# A nanobody against a rice Exo70 protein

The nanobody covered a helix and the adjoining hydrophobic loop of an exocyst subunit Exo70 family protein from Oryza, possibly a single domain of it. Charged residues on neighboring helices bordered this surface.

Target sequence: MIQQMLINFEDQLEKNSESFSDPSLRYQFLLNNSYFVREEFLEPSNYVYILPSGTTLKFMQYQEKYMLASWEPVLYCLQDKMPLWFPKHSSQLSRFKSEFQKTCTPHQKLWKVPNPRLRQKLREAITDKVITGYKRYLEDHPELEKCSSDLQDMEDMVNELFEG

Starting nanobody: QVQLQESGGGSVQAGGSLTLSCAASGYTISVYINGWFRQAPGKENEGVAAIYAGDGSTTYADSVKGRFTISRDNAKDTVYLRMNSLKPEDTAIYYCASMRYDFETGSETEYWGQGTQVTVSS

Computed backbone of the complex, before any changes:
Amino acid sequence: MIQQMLINFEDQLEKNSESFSDPSLRYQFLLNNSYFVREEFLEPSNYVYILPSGTTLKFMQYQEKYMLASWEPVLYCLQDKMPLWFPKHSSQLSRFKSEFQKTCTPHQKLWKVPNPRLRQKLREAITDKVITGYKRYLEDHPELEKCSSDLQDMEDMVNELFEG
Amino acid sequence: QVQLQESGGGSVQAGGSLTLSCAASGYTISVYINGWFRQAPGKENEGVAAIYAGDGSTTYADSVKGRFTISRDNAKDTVYLRMNSLKPEDTAIYYCASMRYDFETGSETEYWGQGTQVTVSS
Repeated sequence: MIQQMLINFEDQLEKNSESFSDPSLRYQFLLNNSYFVREEFLEPSNYVYILPSGTTLKFMQYQEKYMLASWEPVLYCLQDKMPLWFPKHSSQLSRFKSEFQKTCTPHQKLWKVPNPRLRQKLREAITDKVITGYKRYLEDHPELEKCSSDLQDMEDMVNELFEG
Repeated sequence: QVQLQESGGGSVQAGGSLTLSCAASGYTISVYINGWFRQAPGKENEGVAAIYAGDGSTTYADSVKGRFTISRDNAKDTVYLRMNSLKPEDTAIYYCASMRYDFETGSETEYWGQGTQVTVSS
């Protein structure tokens, strides 16, 4: 019974999410609402047998799709490895920094994640993808050693996300 | 699974215009560098235009600057090449491609379309 209620709830969430044309907003909606039910309904009960395995898998898919829509494109502004005959673009670092700040702004002002465990989980995912990726980029570009001071400012910005 | 499909090729007289489309399926184009390449008979592949991941900044080969415009629609996962003031020298098979470097693994991913013929007659 509870398992079928959760399946029906997730199906309705996905149907409602189709009204968002922006994938970043769509998966933020799915994450907030699906995680809220897990935390408020399932965690206090500690009933492992009422958690469908498919529900856990969908949450991980929502997180992956949120990161792909919102944060991975930010890191990929740094991409500078190209086929030999491909026209080169020379402003990767400035585009990355600009896009990072532009992406942070709506998540600081407009999008709130009220659940503190989900908030931390998303911040860790962003750090693991974007900031760690930038750190590897700097390791491959020793001429940019001065830019390593940006890492702390970026971590501070990520730790302020989702509080509204 | 992953597919790139070009459309919009054809024959046109010099001075004419064409718009090529490249529809992507099976992946999200905003995390890739997307580009148009061309191969004229007996010549090597030439990069024509690219639109970069993230902010969508663009670059062009000198031979097409001011005449061609690359753009993308992330919601439709489609890349466009608007070609104006076409010259006979633009005659080629045009390919769209998507390229990504994975910062975690160091792997390079490269997807290519099958190509669409553009013929510009004098």

Every structure and binding outcome here came from computation, with nothing measured. Residues are numbered sequentially along each chain, without an antibody numbering scheme. Each variant was built on and compared with the baseline, the best design up to that point.

## G35N + D55E

Versus the starting baseline, G35N + D55E was predicted to bind worse. Gly35 in CDR1 had grazed target Phe86, and Asp55 in CDR2 had formed a salt bridge with target Arg95. The variant could not be placed reliably. Added bulk at 35 or a longer acid at 55 might have disturbed the fit.

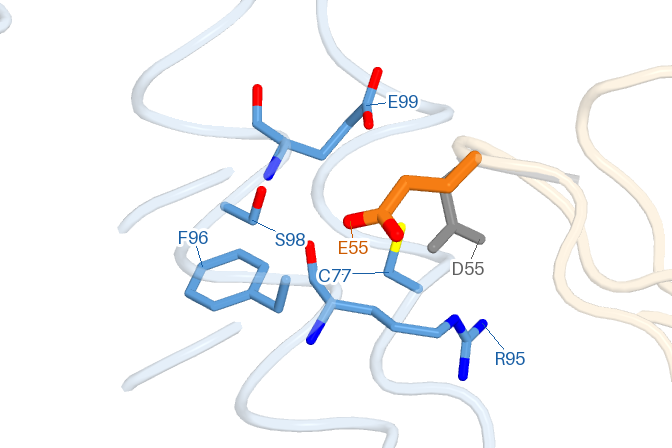
D55E overlaid on the earlier pose near target Arg95 and Glu99, with the old side chain gray, the new one orange and target residues blue. These views use one predicted model apiece and draw its polar contacts as dashes; some don't hold up in repeat predictions, and the text doesn't count them.

## V31I

The computed binding call for V31I was essentially no change. In CDR1, Ile31 kept valine's contacts with target Leu68, Glu72 and Pro73 and also reached Tyr76. Binder Met99 lost its backbone hydrogen bond to target Gln79, perhaps offsetting the extra packing. The baseline stayed.

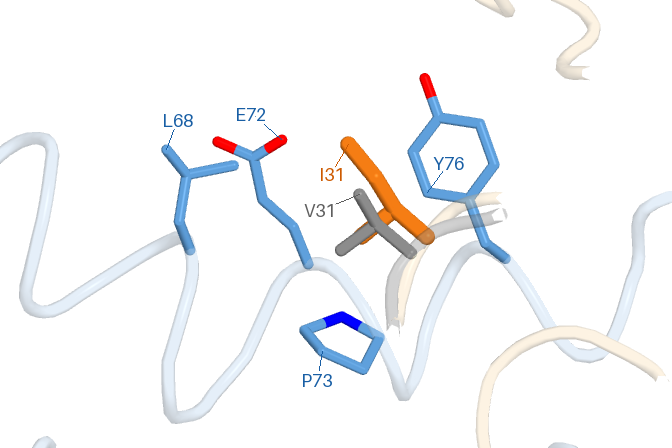
V31I beside target Leu68, Glu72, Pro73 and Tyr76.

## V31I + M99F + Y101F

The models suggested that V31I + M99F + Y101F bound more strongly than the baseline. Ile31 again reached target Tyr76. In CDR3, Phe99 lay against target Pro83 as methionine had, without the backbone bond to Gln79. Phe101 held target Gln79 but gave up tyrosine's contacts with Tyr76 and Lys81.

Since V31I alone had been neutral, the CDR3 swaps probably mattered, although these contacts did not explain the gain. All three were carried forward.

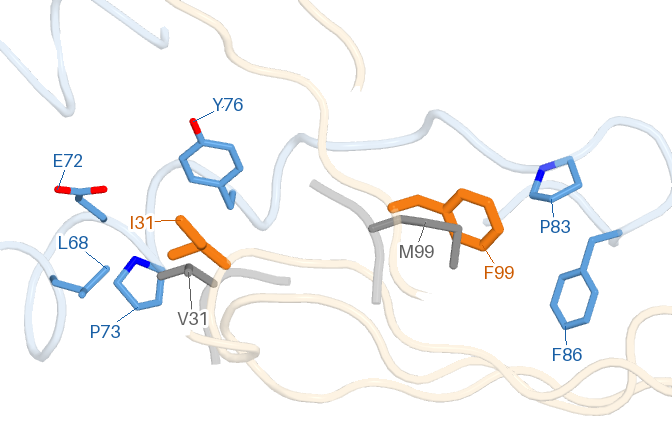
V31I and M99F with target Leu68, Tyr76, Pro83 and Phe86.

## I33A + F103L

For this binder, I33A + F103L helped predicted binding, and both swaps were kept. Ile33 in CDR1 had touched target Gln79 and Met82, whereas alanine sat against Asp80. In CDR3, Leu103 retained phenylalanine's packing with target Gln79 and Tyr137, traded Leu75, Tyr76 and Leu78 for Gly133, and made a backbone hydrogen bond to Gln79.

Binder Ala53 gained a backbone bond to target Asp80, while CDR1 let go of target Leu68. The smaller side chains may together have let the nanobody settle toward the target loop.

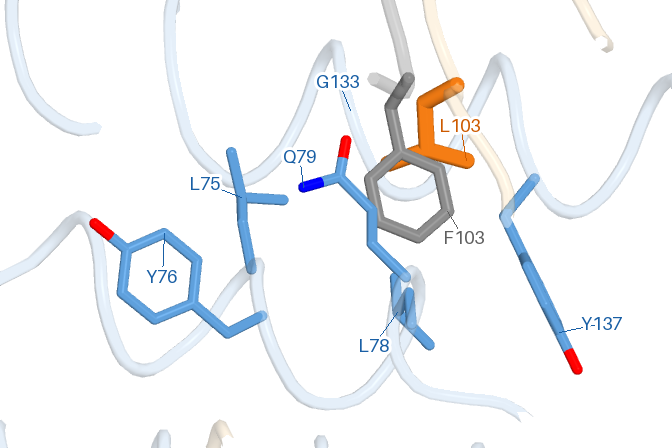
F103L among target Leu75, Leu78, Gln79, Gly133 and Tyr137.

## A50I

Predicted affinity for the A50I variant went down. Isoleucine at this CDR2 position touched target Met82 and Phe86, just as alanine had. Nearby, binder Ala53 lost its packing against target Asp80, and Gly54 its backbone bond to that residue, suggesting that the bulk displaced CDR2. Alanine stayed.

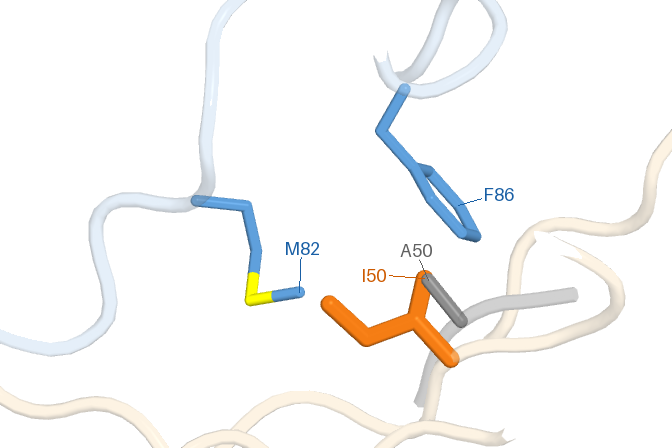
A50I next to target Met82 and Phe86.

## F99L + R100Q + L103M

Versus the baseline, F99L + R100Q + L103M was predicted to bind far worse. Phe99 had rested on target Met82 and Pro83, Arg100 on target Gln79, and Leu103 on target Gln79, Gly133 and Tyr137. No dependable complex emerged, and the loss could not be assigned to any one of these CDR3 swaps. None was kept.

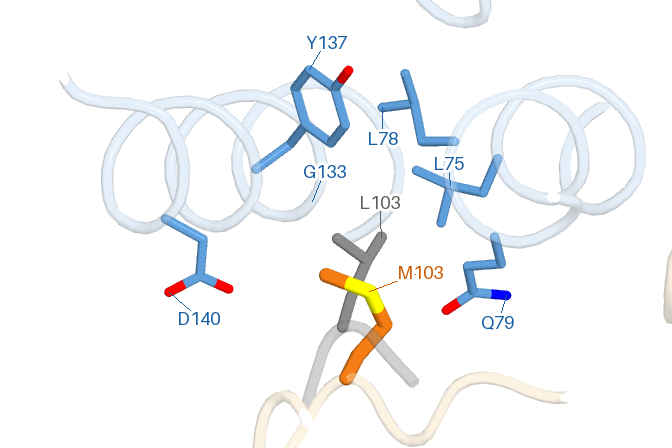
L103M overlaid on the earlier pose near target Leu78, Gln79, Gly133 and Tyr137.

## N34Y

The computed binding call for N34Y was a large loss. Asn34 in CDR1 had only brushed target Met82, and the variant's placement was uncertain, so contacts explained little. A large ring might have disrupted the nanobody's own packing. The swap was dropped.

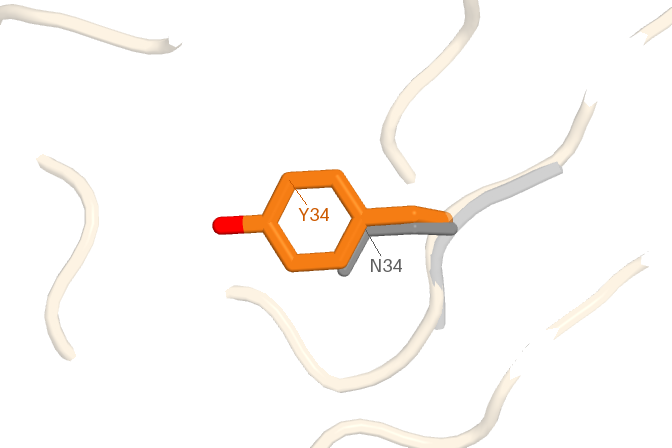
N34Y overlaid on the earlier pose, with no target residue close enough to draw.

## F99Y

In the prediction, the F99Y variant seemed to bind more strongly than the baseline, which it replaced. Tyr99 covered target Met82 and Pro83 like phenylalanine, with no hydrogen bond to the target seen for its hydroxyl. Elsewhere, binder Asn45, Tyr52 and Ala53 gained contacts with target Trp85, His89 and Tyr76, respectively, while some other packing disappeared. The more polar ring may have helped by adjusting how the nanobody sat.

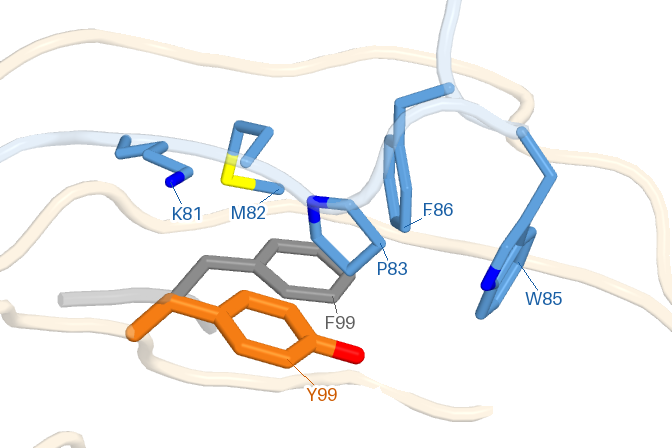
F99Y beside target Lys81, Met82, Pro83, Trp85 and Phe86.

## A50V

For this binder, A50V greatly hindered predicted binding and was discarded. Valine added target Phe86 to alanine's contact with Met82. However, binder Tyr52 came off target Met82, and Gly54 again lost its backbone bond to target Asp80. As with isoleucine, a branched side chain seemed to cost CDR2 its fit.

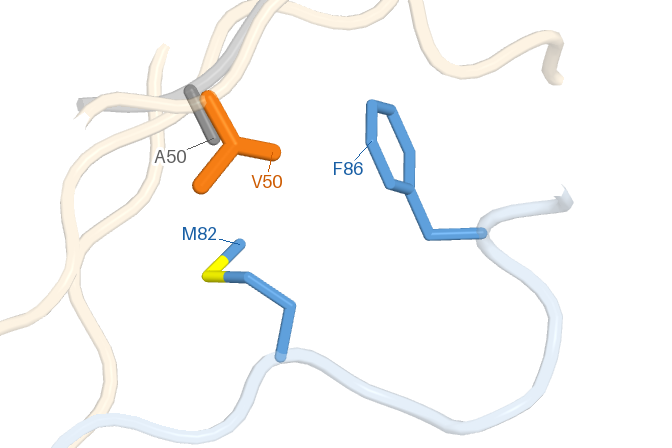
A50V next to target Met82 and Phe86.

## A33S + F101Y

Predicted affinity for A33S + F101Y went down sharply. Ser33 kept alanine's contact with target Asp80 but lost Met82. Tyr101 preserved the backbone bond to target Gln79, packed against it and added a hydrogen bond to Asp140. Binder Ala53 and Gly54 both lost their backbone bonds to target Asp80, which may have outweighed those additions. Neither swap was retained.

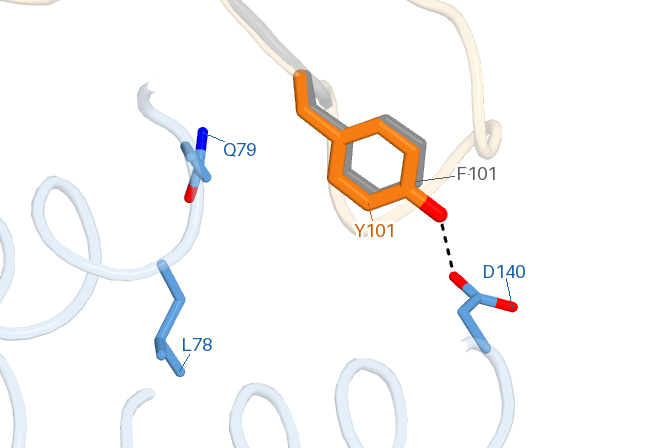
F101Y with target Leu78, Gln79 and Asp140.

## F101M + L103F

Versus the baseline, F101M + L103F was expected to bind far worse. Both replaced residues had made backbone bonds to target Gln79, and Leu103 had nestled among target Leu78, Gly133 and Tyr137. The variant had no trustworthy placement and was set aside. Phe103 had fitted earlier designs, so the cause could have been Met101, the changed surroundings or both.

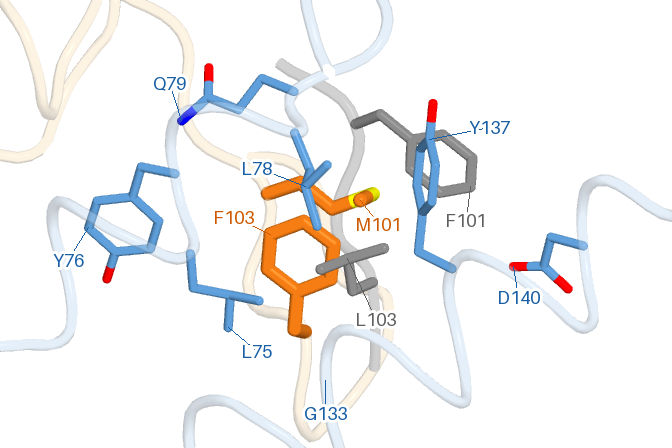
F101M and L103F near target Tyr76, Leu78, Gln79 and Tyr137.

## L103I

The computed binding call for L103I was no appreciable change. Isoleucine preserved leucine's packing with target Leu78, Gln79 and Tyr137 and its backbone bond to Gln79, while exchanging Gly133 for Leu75 and Arg136. This patch apparently accepted either aliphatic shape. The baseline kept leucine.

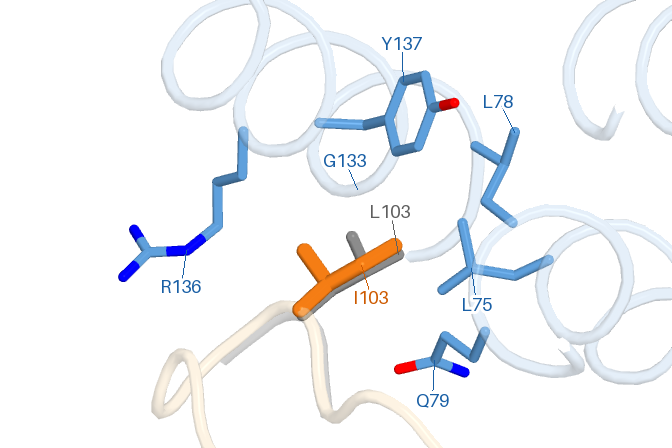
L103I among target Leu75, Leu78, Gln79, Arg136 and Tyr137.

## A33I

As modelled, the A33I variant seemed to bind far less strongly than the baseline. Ala33 had sat against target Asp80 and Met82, and restoring isoleucine left no reliable binding geometry. The starting design had accommodated isoleucine, so the later arrangement probably left less room. Alanine remained.

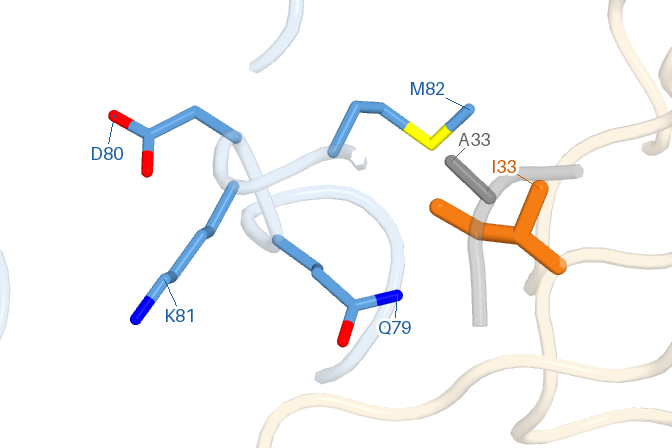
A33I beside target Gln79, Asp80, Lys81 and Met82.

## A33M + R100Y

For this binder, A33M + R100Y severely hindered predicted binding and was not adopted. It replaced both the alanine facing target Asp80 and Met82 and the arginine hydrogen-bonded to target Gln79. The new contacts could not be established. Crowding at 33 would agree with A33I, but Tyr100 could also have contributed.

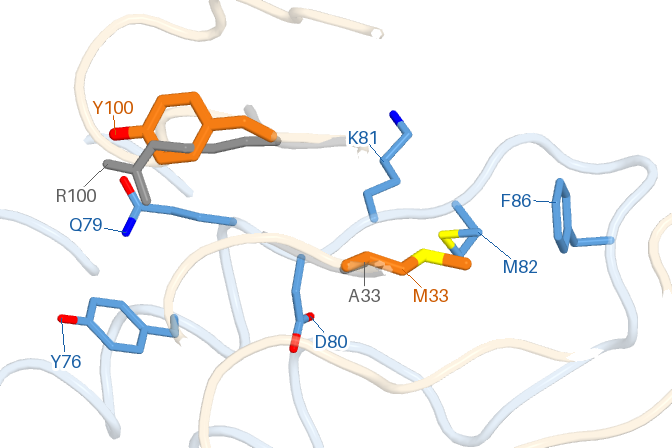
A33M and R100Y overlaid on the earlier pose near target Gln79, Asp80 and Met82.

## D55Y

Predicted affinity for the D55Y variant fell steeply. Asp55 had paired with target Arg95, despite lying near the target's acidic Asp80 and Glu99. Tyrosine gave no convincing complex. Losing the salt bridge or adding bulk probably cost more than any relief of repulsion, and aspartate stayed.

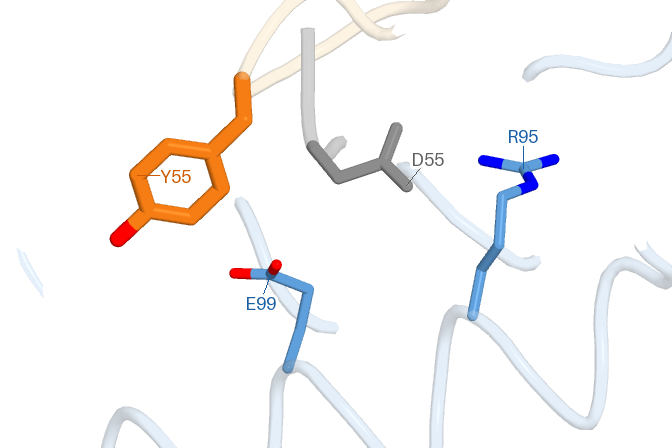
D55Y near target Arg95 and Glu99.

## Y52I

Versus the baseline, Y52I was computed to bind far worse. Tyr52 in CDR2 had spanned target Asp80, Met82 and His89, a reach that the shorter, branched isoleucine probably could not match. The variant's position on the target was unresolved, and tyrosine was retained.

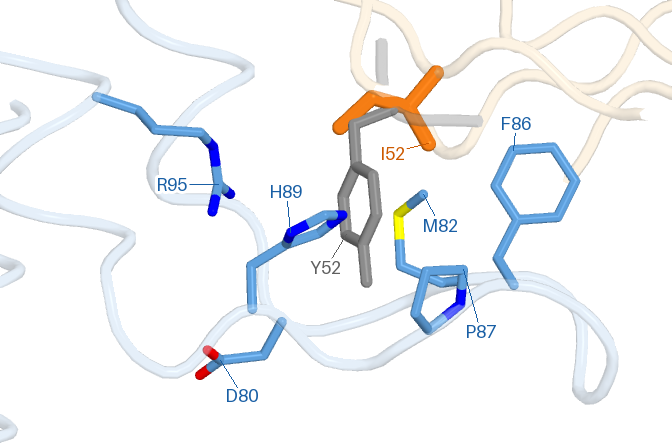
Y52I with target Asp80, Met82, Phe86 and His89.

## V31I + I33A + M99Y + Y101F + F103L

The best design overall was the F99Y variant, which carried these five changes from the start. It was predicted to bind far better than the starting nanobody, with moderate confidence in its modelled interface.

Final nanobody: QVQLQESGGGSVQAGGSLTLSCAASGYTISIYANGWFRQAPGKENEGVAAIYAGDGSTTYADSVKGRFTISRDNAKDTVYLRMNSLKPEDTAIYYCASYRFDLETGSETEYWGQGTQVTVSS

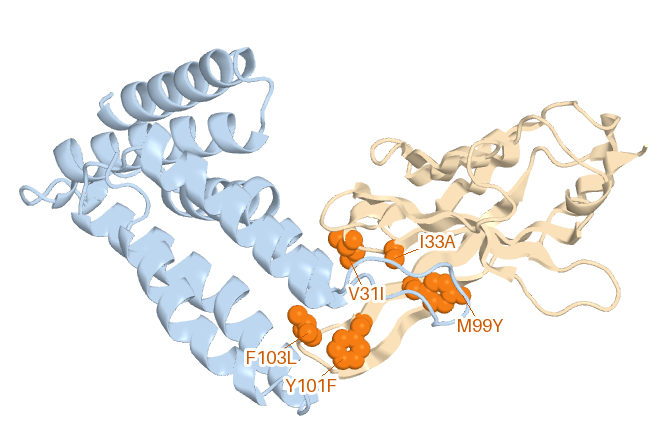
The final complex, with the target pale blue, the binder pale orange and side chains that differ from the start as orange spheres.

The predictions favored a binder fitted closely around target Gln79 through Pro83. Backbone hydrogen bonds ran from binder Ala53 and Gly54 to target Asp80, and from binder Phe101 and Leu103 to target Gln79. Around them, the preferred side chains were small alanines at 33 and 50, tyrosines at 52 and 99 against target Met82, and leucine or isoleucine at 103 against target Leu78 and Tyr137. Binder Asp55 and Glu104 supplied acids for target Arg95 and Lys129, and framework Phe37 covered target Trp85 and Phe86, although positions 37 and 104 were never varied.

In this arrangement, the predictions argued against larger residues at binder positions 33, 34 and 50, and against replacing the ring at 52 or the aspartate at 55. Extra side-chain contacts did not pay in any variant that lost CDR2 backbone bonding to target Asp80.